# Fitting a minibinder to phosphoribosyl-AMP cyclohydrolase

The target is a bacterial phosphoribosyl-AMP cyclohydrolase: MSRPTPRTPSPPPSSLDPAVAGRLKRNADGLVAAVAQQYDTGEVLMLGWMDDEALHRTLTTGRCTYWSRSRGEYWVKGDTSGHFQWVKSVALDCDGDTVLVKVDQVGAACHTGDRTCFDSGQLALDG

The starting minibinder: GRKKLSEDDIKWIIYLEYQFQKDLKVILEYGAKNGMSLEEVKRQMRKALEVYKRALRLVFKKVQ

The predicted pose of the binder on its target:
């Protein structure tokens, strides 16, 4: 007979600031794109997805938080790997369909082990 | 204004404390696994503290 494991505290019910929520142009799944950029070098690290709650947590905890489309759950960058994204600033693009998160990225941003998710995917420009 | 901490404010602060302790644990475990210098460990712990303090200020700003 197994014992229950201790549970992680749940964040309380909370919501994204209505003024911010009103500026979002969400896709059909209720998500906006989130671009993570290294705050000092300007390198683009990765693209993730946020619903209102993921954005709320990112704004309020200082931990960059995404919605995982594949797992159907919230994901705090670095919680397992130690590859933290310490949030420095957050901005909406002009249309409100994309969030720019300037972060201090520890180590590799990509699950491939690359610093950025774009490092290994160069496409040719010429014909 | 003068406000009291609500039950939700308290739960949020407890959650932030939990997240901060988790961050410190992961920094130490990652550092040990990857041979981080003492200076790098200190730097990451300082960053964790900075974001935790910012998060707490946001909670207390709402309480006033």
């Amino acid at each position: 007979m197994s014992r229950p494991t201790p549970r992680t505290p749940s964040p309380p019910p909370s919501s994204l600031d209505p003024a911010v929520a009103g500026r979002l142009k969400r896709n059909a799944d209720g998500l906006v794109a989130a671009v993570a950029q290294q705050y000092d070098t300007g390198e683009v690290l990765m693209l993730g997805w946020m619903d209102d709650e993921a954005l709320h947590r990112t704004l309020t905890t200082g931990r960059c938080t995404y919605w995982s489309r594949s797992r159907g759950e919230y994901w705090v960058k670095g919680d397992t790997s130690g590859h933290f994204q310490w949030v420095k600033s957050v901005a909406l693009d002009c249309d409100g369909d994309t969030v720019l998160v300037k972060v201090d990225q520890v180590g590799a941003a990509c699950h491939t082990g690359d610093r950025t998710c774009f490092d290994s995917g160069q496409l040719a420009l010429d014909g | 204004g003068r406000k009291k901490l609500s039950e939700d404010d308290i739960k949020w602060i407890i959650y932030l404390e939990y997240q901060f302790q988790k961050d410190l644990k992961v920094i130490l475990e990652y550092g040990a696994k990857n041979g981080m210098s003492l200076e790098e460990v200190k730097r990451q712990m300082r960053k964790a503290l900075e974001v935790y303090k910012r998060a707490l200020r946001l909670v207390f700003k709402k309480v006033q």

All structures and binding effects here are computed estimates that only experiments could confirm.

## 1. V26G

Following V26G, how does predicted binding compare with that of the starting design?

Result: It is comparable, and the start remains the running best. The binder's V26, on helix 1, rests against target F84, which glycine only grazes. Binder L16 also leaves target T61, but neither loss appears to cost much.

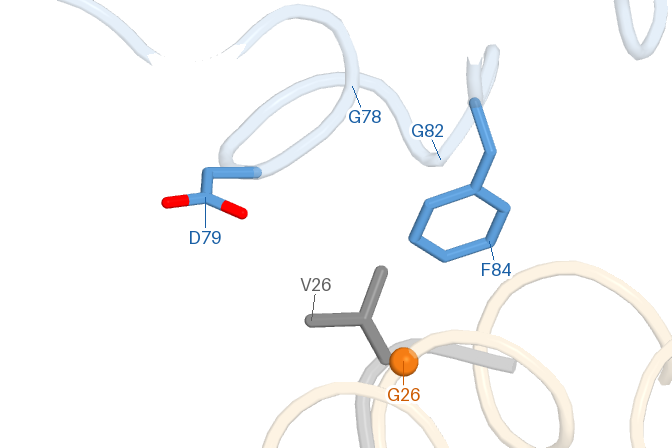
V26G beside target D79 and F84, with the old side chain in gray, the new in orange and target residues in blue. Dashes in these pictures mark polar contacts in a single prediction; a bond that most other predictions lack is treated as absent in the text.

## 2. K22F and A48R

Is the target predicted to be bound less tightly after K22F and A48R?

Result: Yes, far less tightly, with no reliable bound structure. Phenylalanine cannot replace the salt bridge from binder K22 to target D79. On helix 2, the binder's small A48 sits against target W86, where arginine may not fit. Either swap could be responsible.

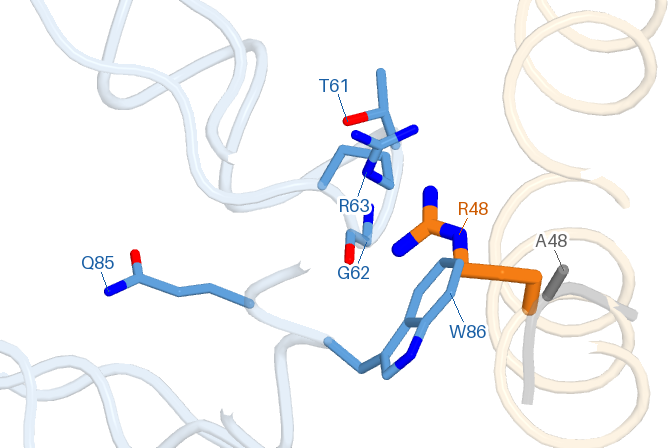
A48R laid onto the earlier design's pose, near target R63 and W86.

## 3. S6T

Is S6T expected to harm or help the complex?

Result: It helps in the prediction, and T6 joins the running best. This binder loop position has no lasting contact with the target as serine or threonine, so the contacts do not explain the gain.

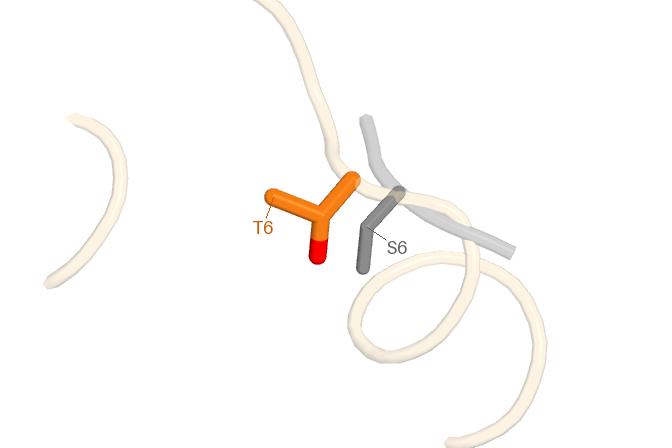
S6T, with no target residue close enough to draw.

## 4. I27L, Q44I, V51L and R54L

With these four swaps, how does modelled binding compare with the running best?

Result: It is far worse, and the binder cannot be placed with confidence. Binder I27, Q44 and V51 all meet target W86, while R54 hydrogen-bonds to the backbone of target V87. Isoleucine and leucine side chains cannot supply the hydrogen bonds of Q44 and R54, which may be part of the problem.

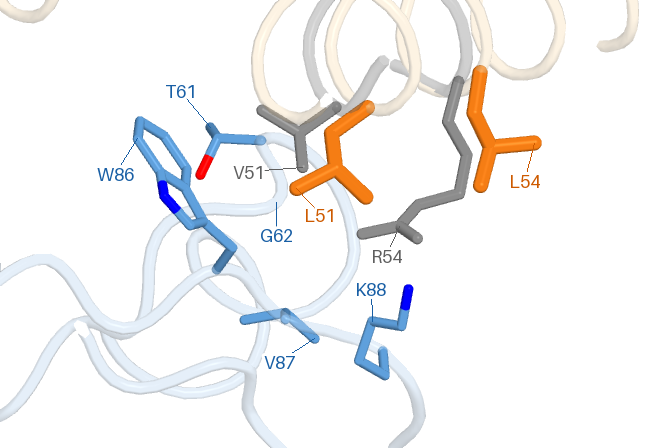
V51L and R54L laid onto the earlier pose, near target G62, W86 and V87.

## 5. I14E, Y15Q, K47N and L58T

Do these swaps loosen the predicted hold on the target?

Result: No, it is about equally tight, and none is kept. The binder shifts, with E14 off target P9 and Q15 touching P9 where tyrosine meets P11. Binder N47 trades lysine's salt bridge to target D104 for hydrogen bonds to K88 and D104. Binder R43 now pairs with D104, possibly compensating.

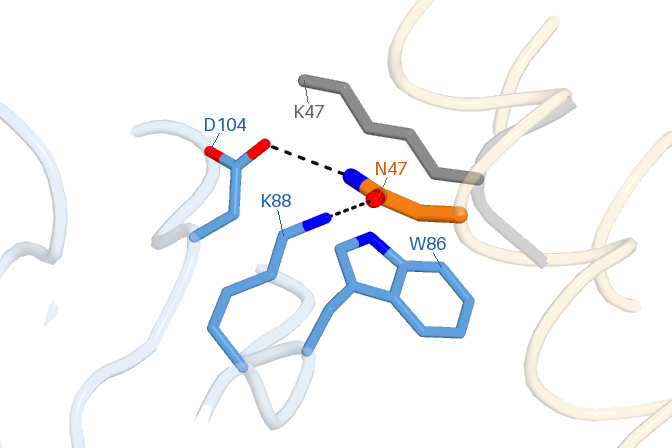
K47N beside target W86, K88 and D104.

## 6. R54I

Is R54I harmful or helpful to the modelled complex?

Result: Harmful. Binder R54 donates a hydrogen bond to the backbone of target V87, whereas isoleucine finds no consistent partner. Arginine's reach and polar tip probably both matter here.

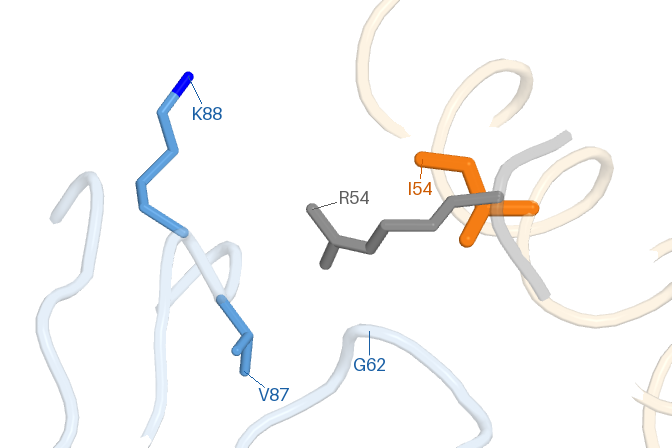
R54I near target G62, V87 and K88.

## 7. L28V and V51N

Following L28V and V51N, how does the binder compare with the running best?

Result: It is predicted to bind better, and both swaps carry forward. Binder N51 keeps valine's packing against target G62 and W86 and adds a hydrogen bond to the T61 backbone, although binder Q44 loses its bond to W86. Binder position 28 stays off the target, making N51 the likelier contributor, but the two are not tested separately.

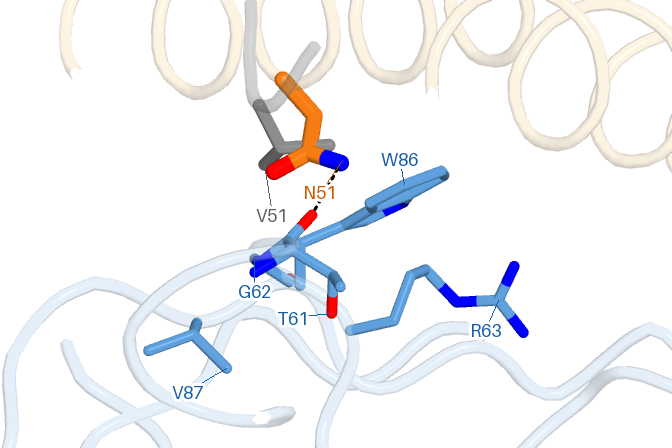
V51N among target T61, G62 and W86.

## 8. Y30K

Is weaker binding expected after Y30K?

Result: Yes, much weaker, and no dependable pose emerges. Binder Y30 lies across target loop residues S81, G82 and H83 and hydrogen-bonds to H83. A broad ring plausibly covers this glycine-containing loop in a way that flexible, charged lysine cannot.

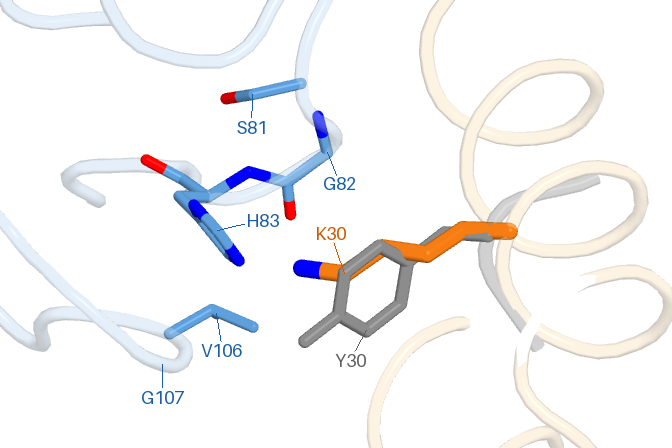
Y30K laid onto the earlier pose, beside target S81, G82 and H83.

## 9. Y30I and N51L

Do Y30I and N51L harm or help predicted binding?

Result: They harm it. Binder I30 retains only target S81 from tyrosine's loop contacts. Binder L51 still fits against target G62 and W86 but cannot make asparagine's hydrogen bond to T61. Both losses may contribute.

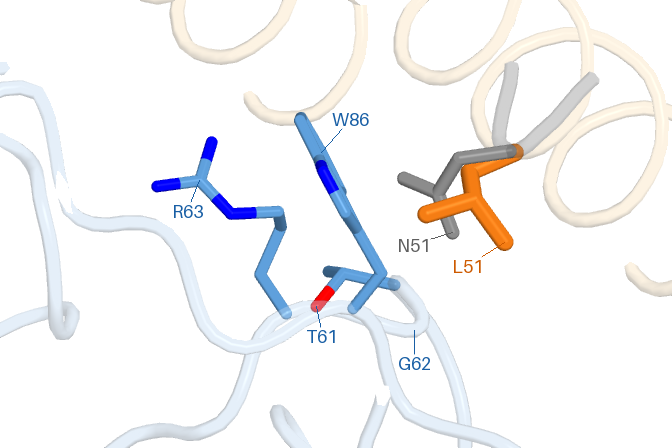
N51L next to target T61, G62 and W86.

## 10. Y18M and N51L

How does computed binding with Y18M and N51L measure up to the running best?

Result: It is far worse. Binder M18 touches target T8 and P9 just as tyrosine does, while L51 again gives up the bond to target T61. As in the previous variant, binder Y15 leaves target S10 and P12, and binder D23 leaves target F84. The repetition casts suspicion on N51L without isolating it.

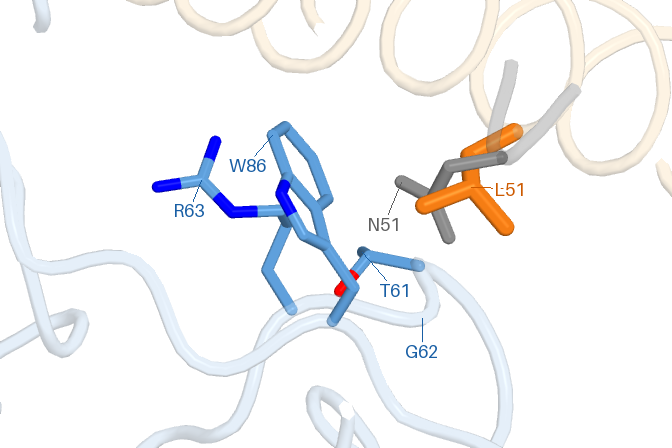
N51L with target T61, G62, R63 and W86.

## 11. Y18H, Q19R, Y30V and K47G

Will the target be held less tightly after these swaps?

Result: Yes, predicted binding is far weaker, and the binder's placement is uncertain. Valine removes binder Y30's ring from the target loop, and glycine removes the K47 side chain that meets target W86 and D104. Binder R19 might also repel nearby target R63.

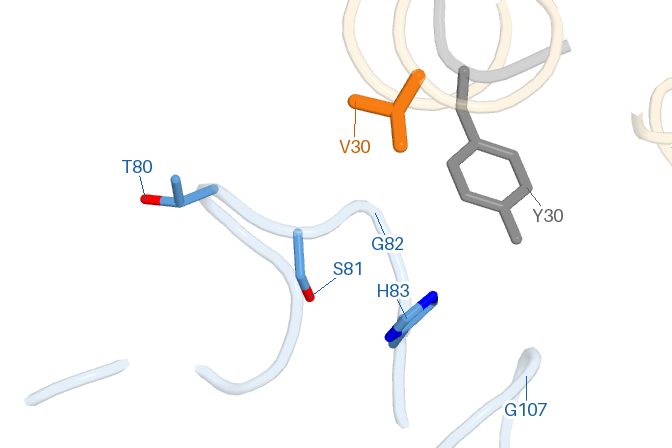
Y30V near target S81, G82 and H83.

## 12. W12Y, Y15W, Y18W and Y30H

Is this exchange of aromatic rings harmful or helpful in the prediction?

Result: Very harmful, although all four still touch the target. Binder Y12 hydrogen-bonds to target T60 but loses T61, and binder H30 bonds to the target's S81 backbone but loses H83. Binder K47 also ends up near the like-charged target K88. Keeping these positions aromatic is apparently not enough.

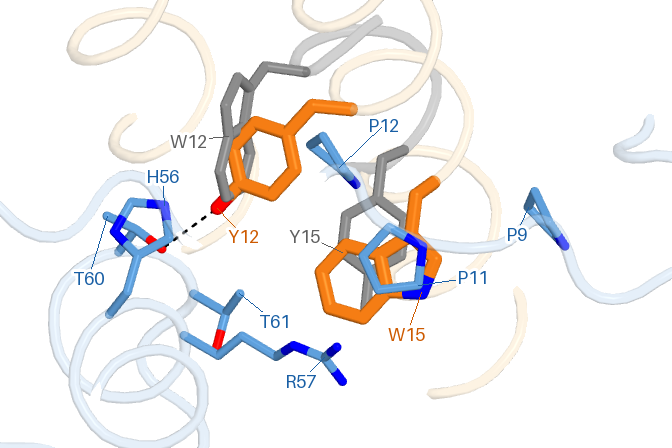
Y15W and W12Y near target P11, P12, R57, T60 and T61.

## 13. I14A, Y18A, A32R and R57N

Following these swaps, how does the binder compare with the running best?

Result: It is predicted to bind far better, and all four are kept. None of the new residues makes steady contact, and A18 gives up tyrosine's packing on target T8 and P9. Elsewhere, binder W12 gains target H56 and R57, and binder D8 gains target P12, while Y15 and D23 shed some contacts. Trimming helix 1 may let it settle differently, but no single swap can take the credit.

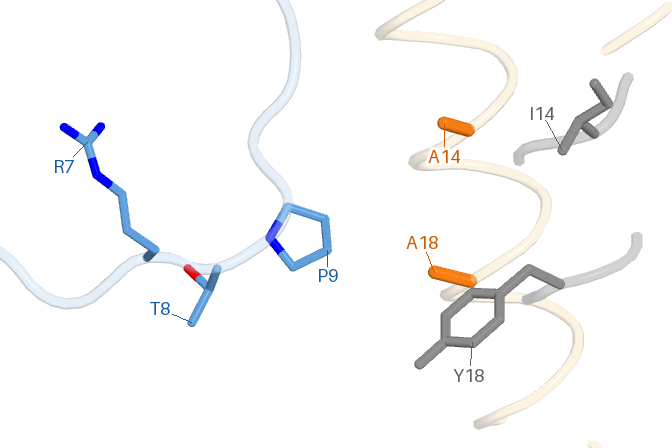
Y18A and I14A beside target R7, T8 and P9.

## 14. F60Y

Is the target predicted to be bound less tightly after F60Y?

Result: No, about equally tightly, and F60 stays. Neither ring at this binder position engages the target, consistent with the added hydroxyl mattering little. Binder N51 loses its contact with target W86 at no evident cost.

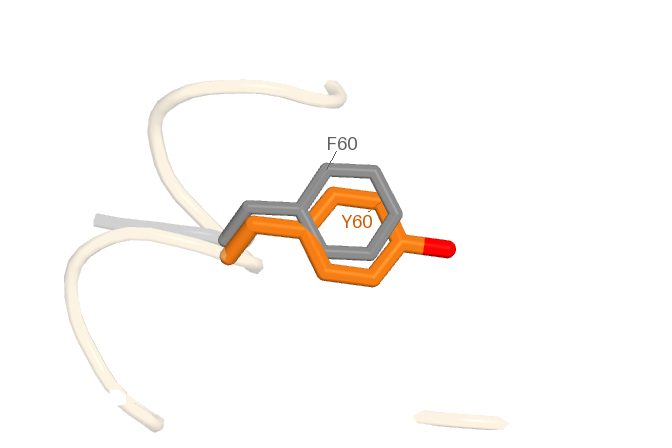
F60Y, with no target residue within drawing range.

## 15. K22R and A48L

Are K22R and A48L expected to hurt or help?

Result: They hurt predicted binding greatly. Binder R22 preserves the salt bridge to target D79 and reaches R7 and T8, and binder L48 still meets target W86. Yet binder W12 loses target H56 and R57, and D8 loses target P12. The larger side chains may nudge the binder out of position.

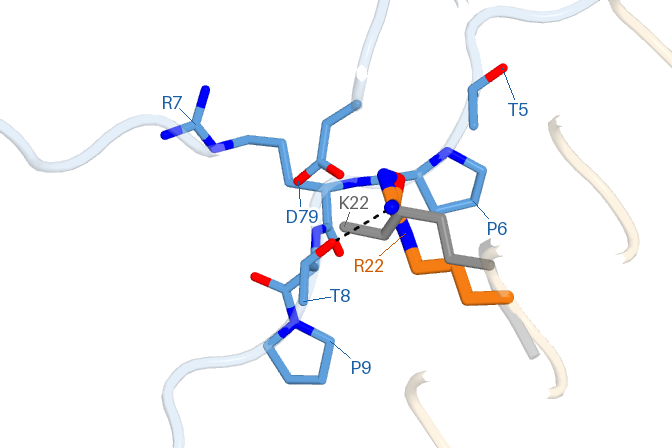
K22R near target R7, T8 and D79.

## 16. K47N

With K47N alone, how does modelled binding compare with the running best?

Result: It is far worse. As in variant 5, hydrogen bonds to target K88 and D104 replace the salt bridge, but here binder R43 gains no substitute bridge. Binder D8 and W12 also lose the contacts gained in variant 13. Together, the two K47N variants suggest that target D104 favors a positively charged partner.

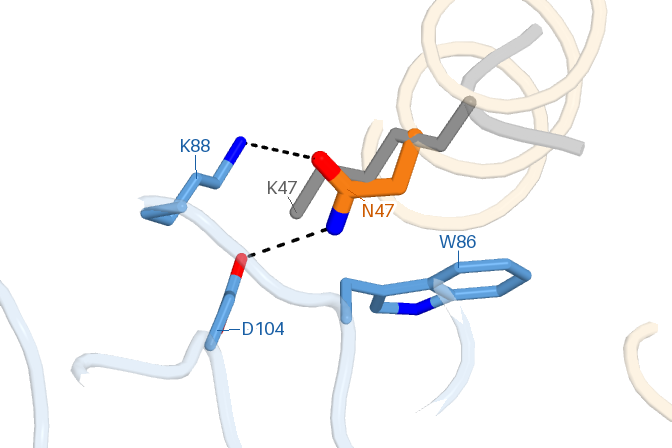
K47N with target W86, K88 and D104.

## 17. F20Y

Will F20Y weaken the predicted grip on the target?

Result: Yes, greatly. Neither residue at binder position 20 contacts the target consistently, so there is no direct explanation. Binder W12 again slips off target H56 and R57, and D8 off target P12. The hydroxyl might disturb the binder's own packing.

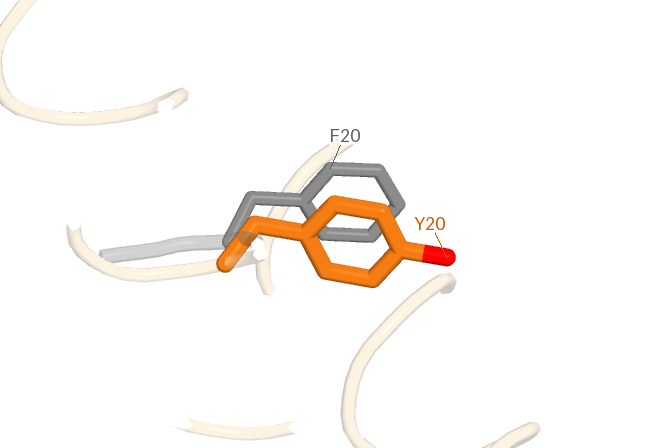
F20Y, with no target residue near enough to show.

## 18. W12Y, Y15F, K22R and Y30R

Are these swaps harmful or helpful to the computed complex?

Result: Very harmful, leaving no trustworthy bound arrangement. Binder W12 spans target P11, P12, H56, R57 and T61, a surface that tyrosine may be too small to cover. Y30R also puts a positive charge where lysine fares poorly, though the individual effects cannot be separated.

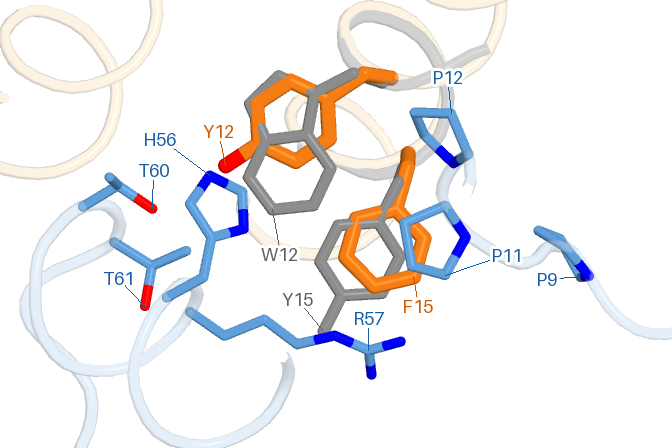
W12Y and Y15F laid onto the earlier pose, near target P11, P12, H56 and R57.

## 19. Y30M, K47G, R54Q and A55I

Following these swaps, where does predicted binding stand against the running best?

Result: It is far worse, and the binder shifts. Binder M30 meets target T80 and S81 in place of G82, H83 and V106, while G47 cannot pair with target D104. Binder Q54 bonds to the backbone of target V87 in place of L59 and T60. Binder I55 gains packing along target T60 to G62, but W12 loses target H56, R57 and T61.

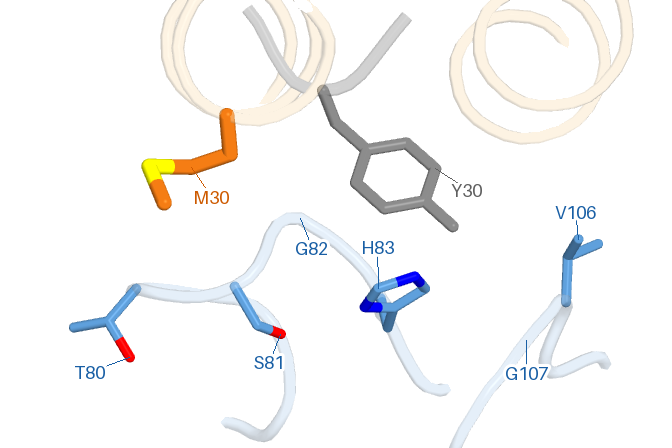
Y30M near target T80, S81, G82, H83 and V106.

## What this target wants from a binder

The best design overall is variant 13, which carries S6T, I14A, Y18A, L28V, A32R, V51N and R57N and is predicted to bind far better than the start.

Its sequence: GRKKLTEDDIKWIAYLEAQFQKDLKVIVEYGRKNGMSLEEVKRQMRKALENYKRALNLVFKKVQ

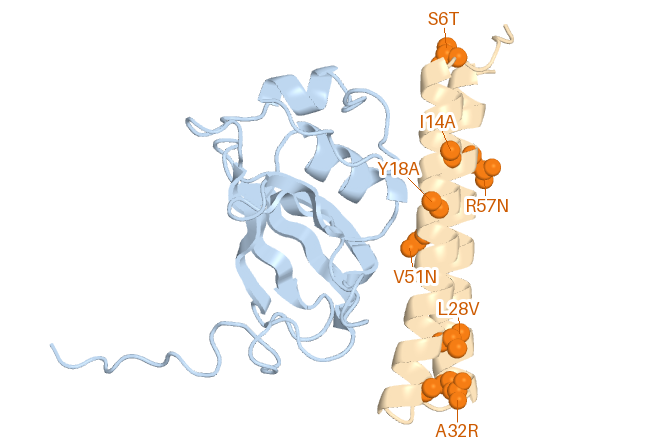
The final complex, with the target in pale blue, the binder in pale orange and side chains that differ from the start as orange spheres.

On helix 1, the predictions favor tryptophan at position 12, against the target's P11, P12 and the helix around H56, and tyrosine at 30, over target G82 and H83. Every variant that replaces Y30 does worse, though only lysine is tried alone. Between them, binder K22 and D23 pair with target D79 and R63, and the hydrophobic I27 covers target F84 and W86. Bulk appears dispensable at binder positions 14, 18 and 26.

On helix 2, binder Q44, K47, A48 and N51 surround target W86. The predictions favor lysine at 47 facing target D104 and arginine at 54 reaching the target backbone. Less directly, they favor a small residue at 48 and asparagine over leucine at 51.

They disfavor trading these polar side chains for hydrophobic ones, or leaving target D104 without a positive partner. Even a mild swap such as F20Y, with no steady contact of its own, can be costly, so it pays to check what each swap does across the whole interface.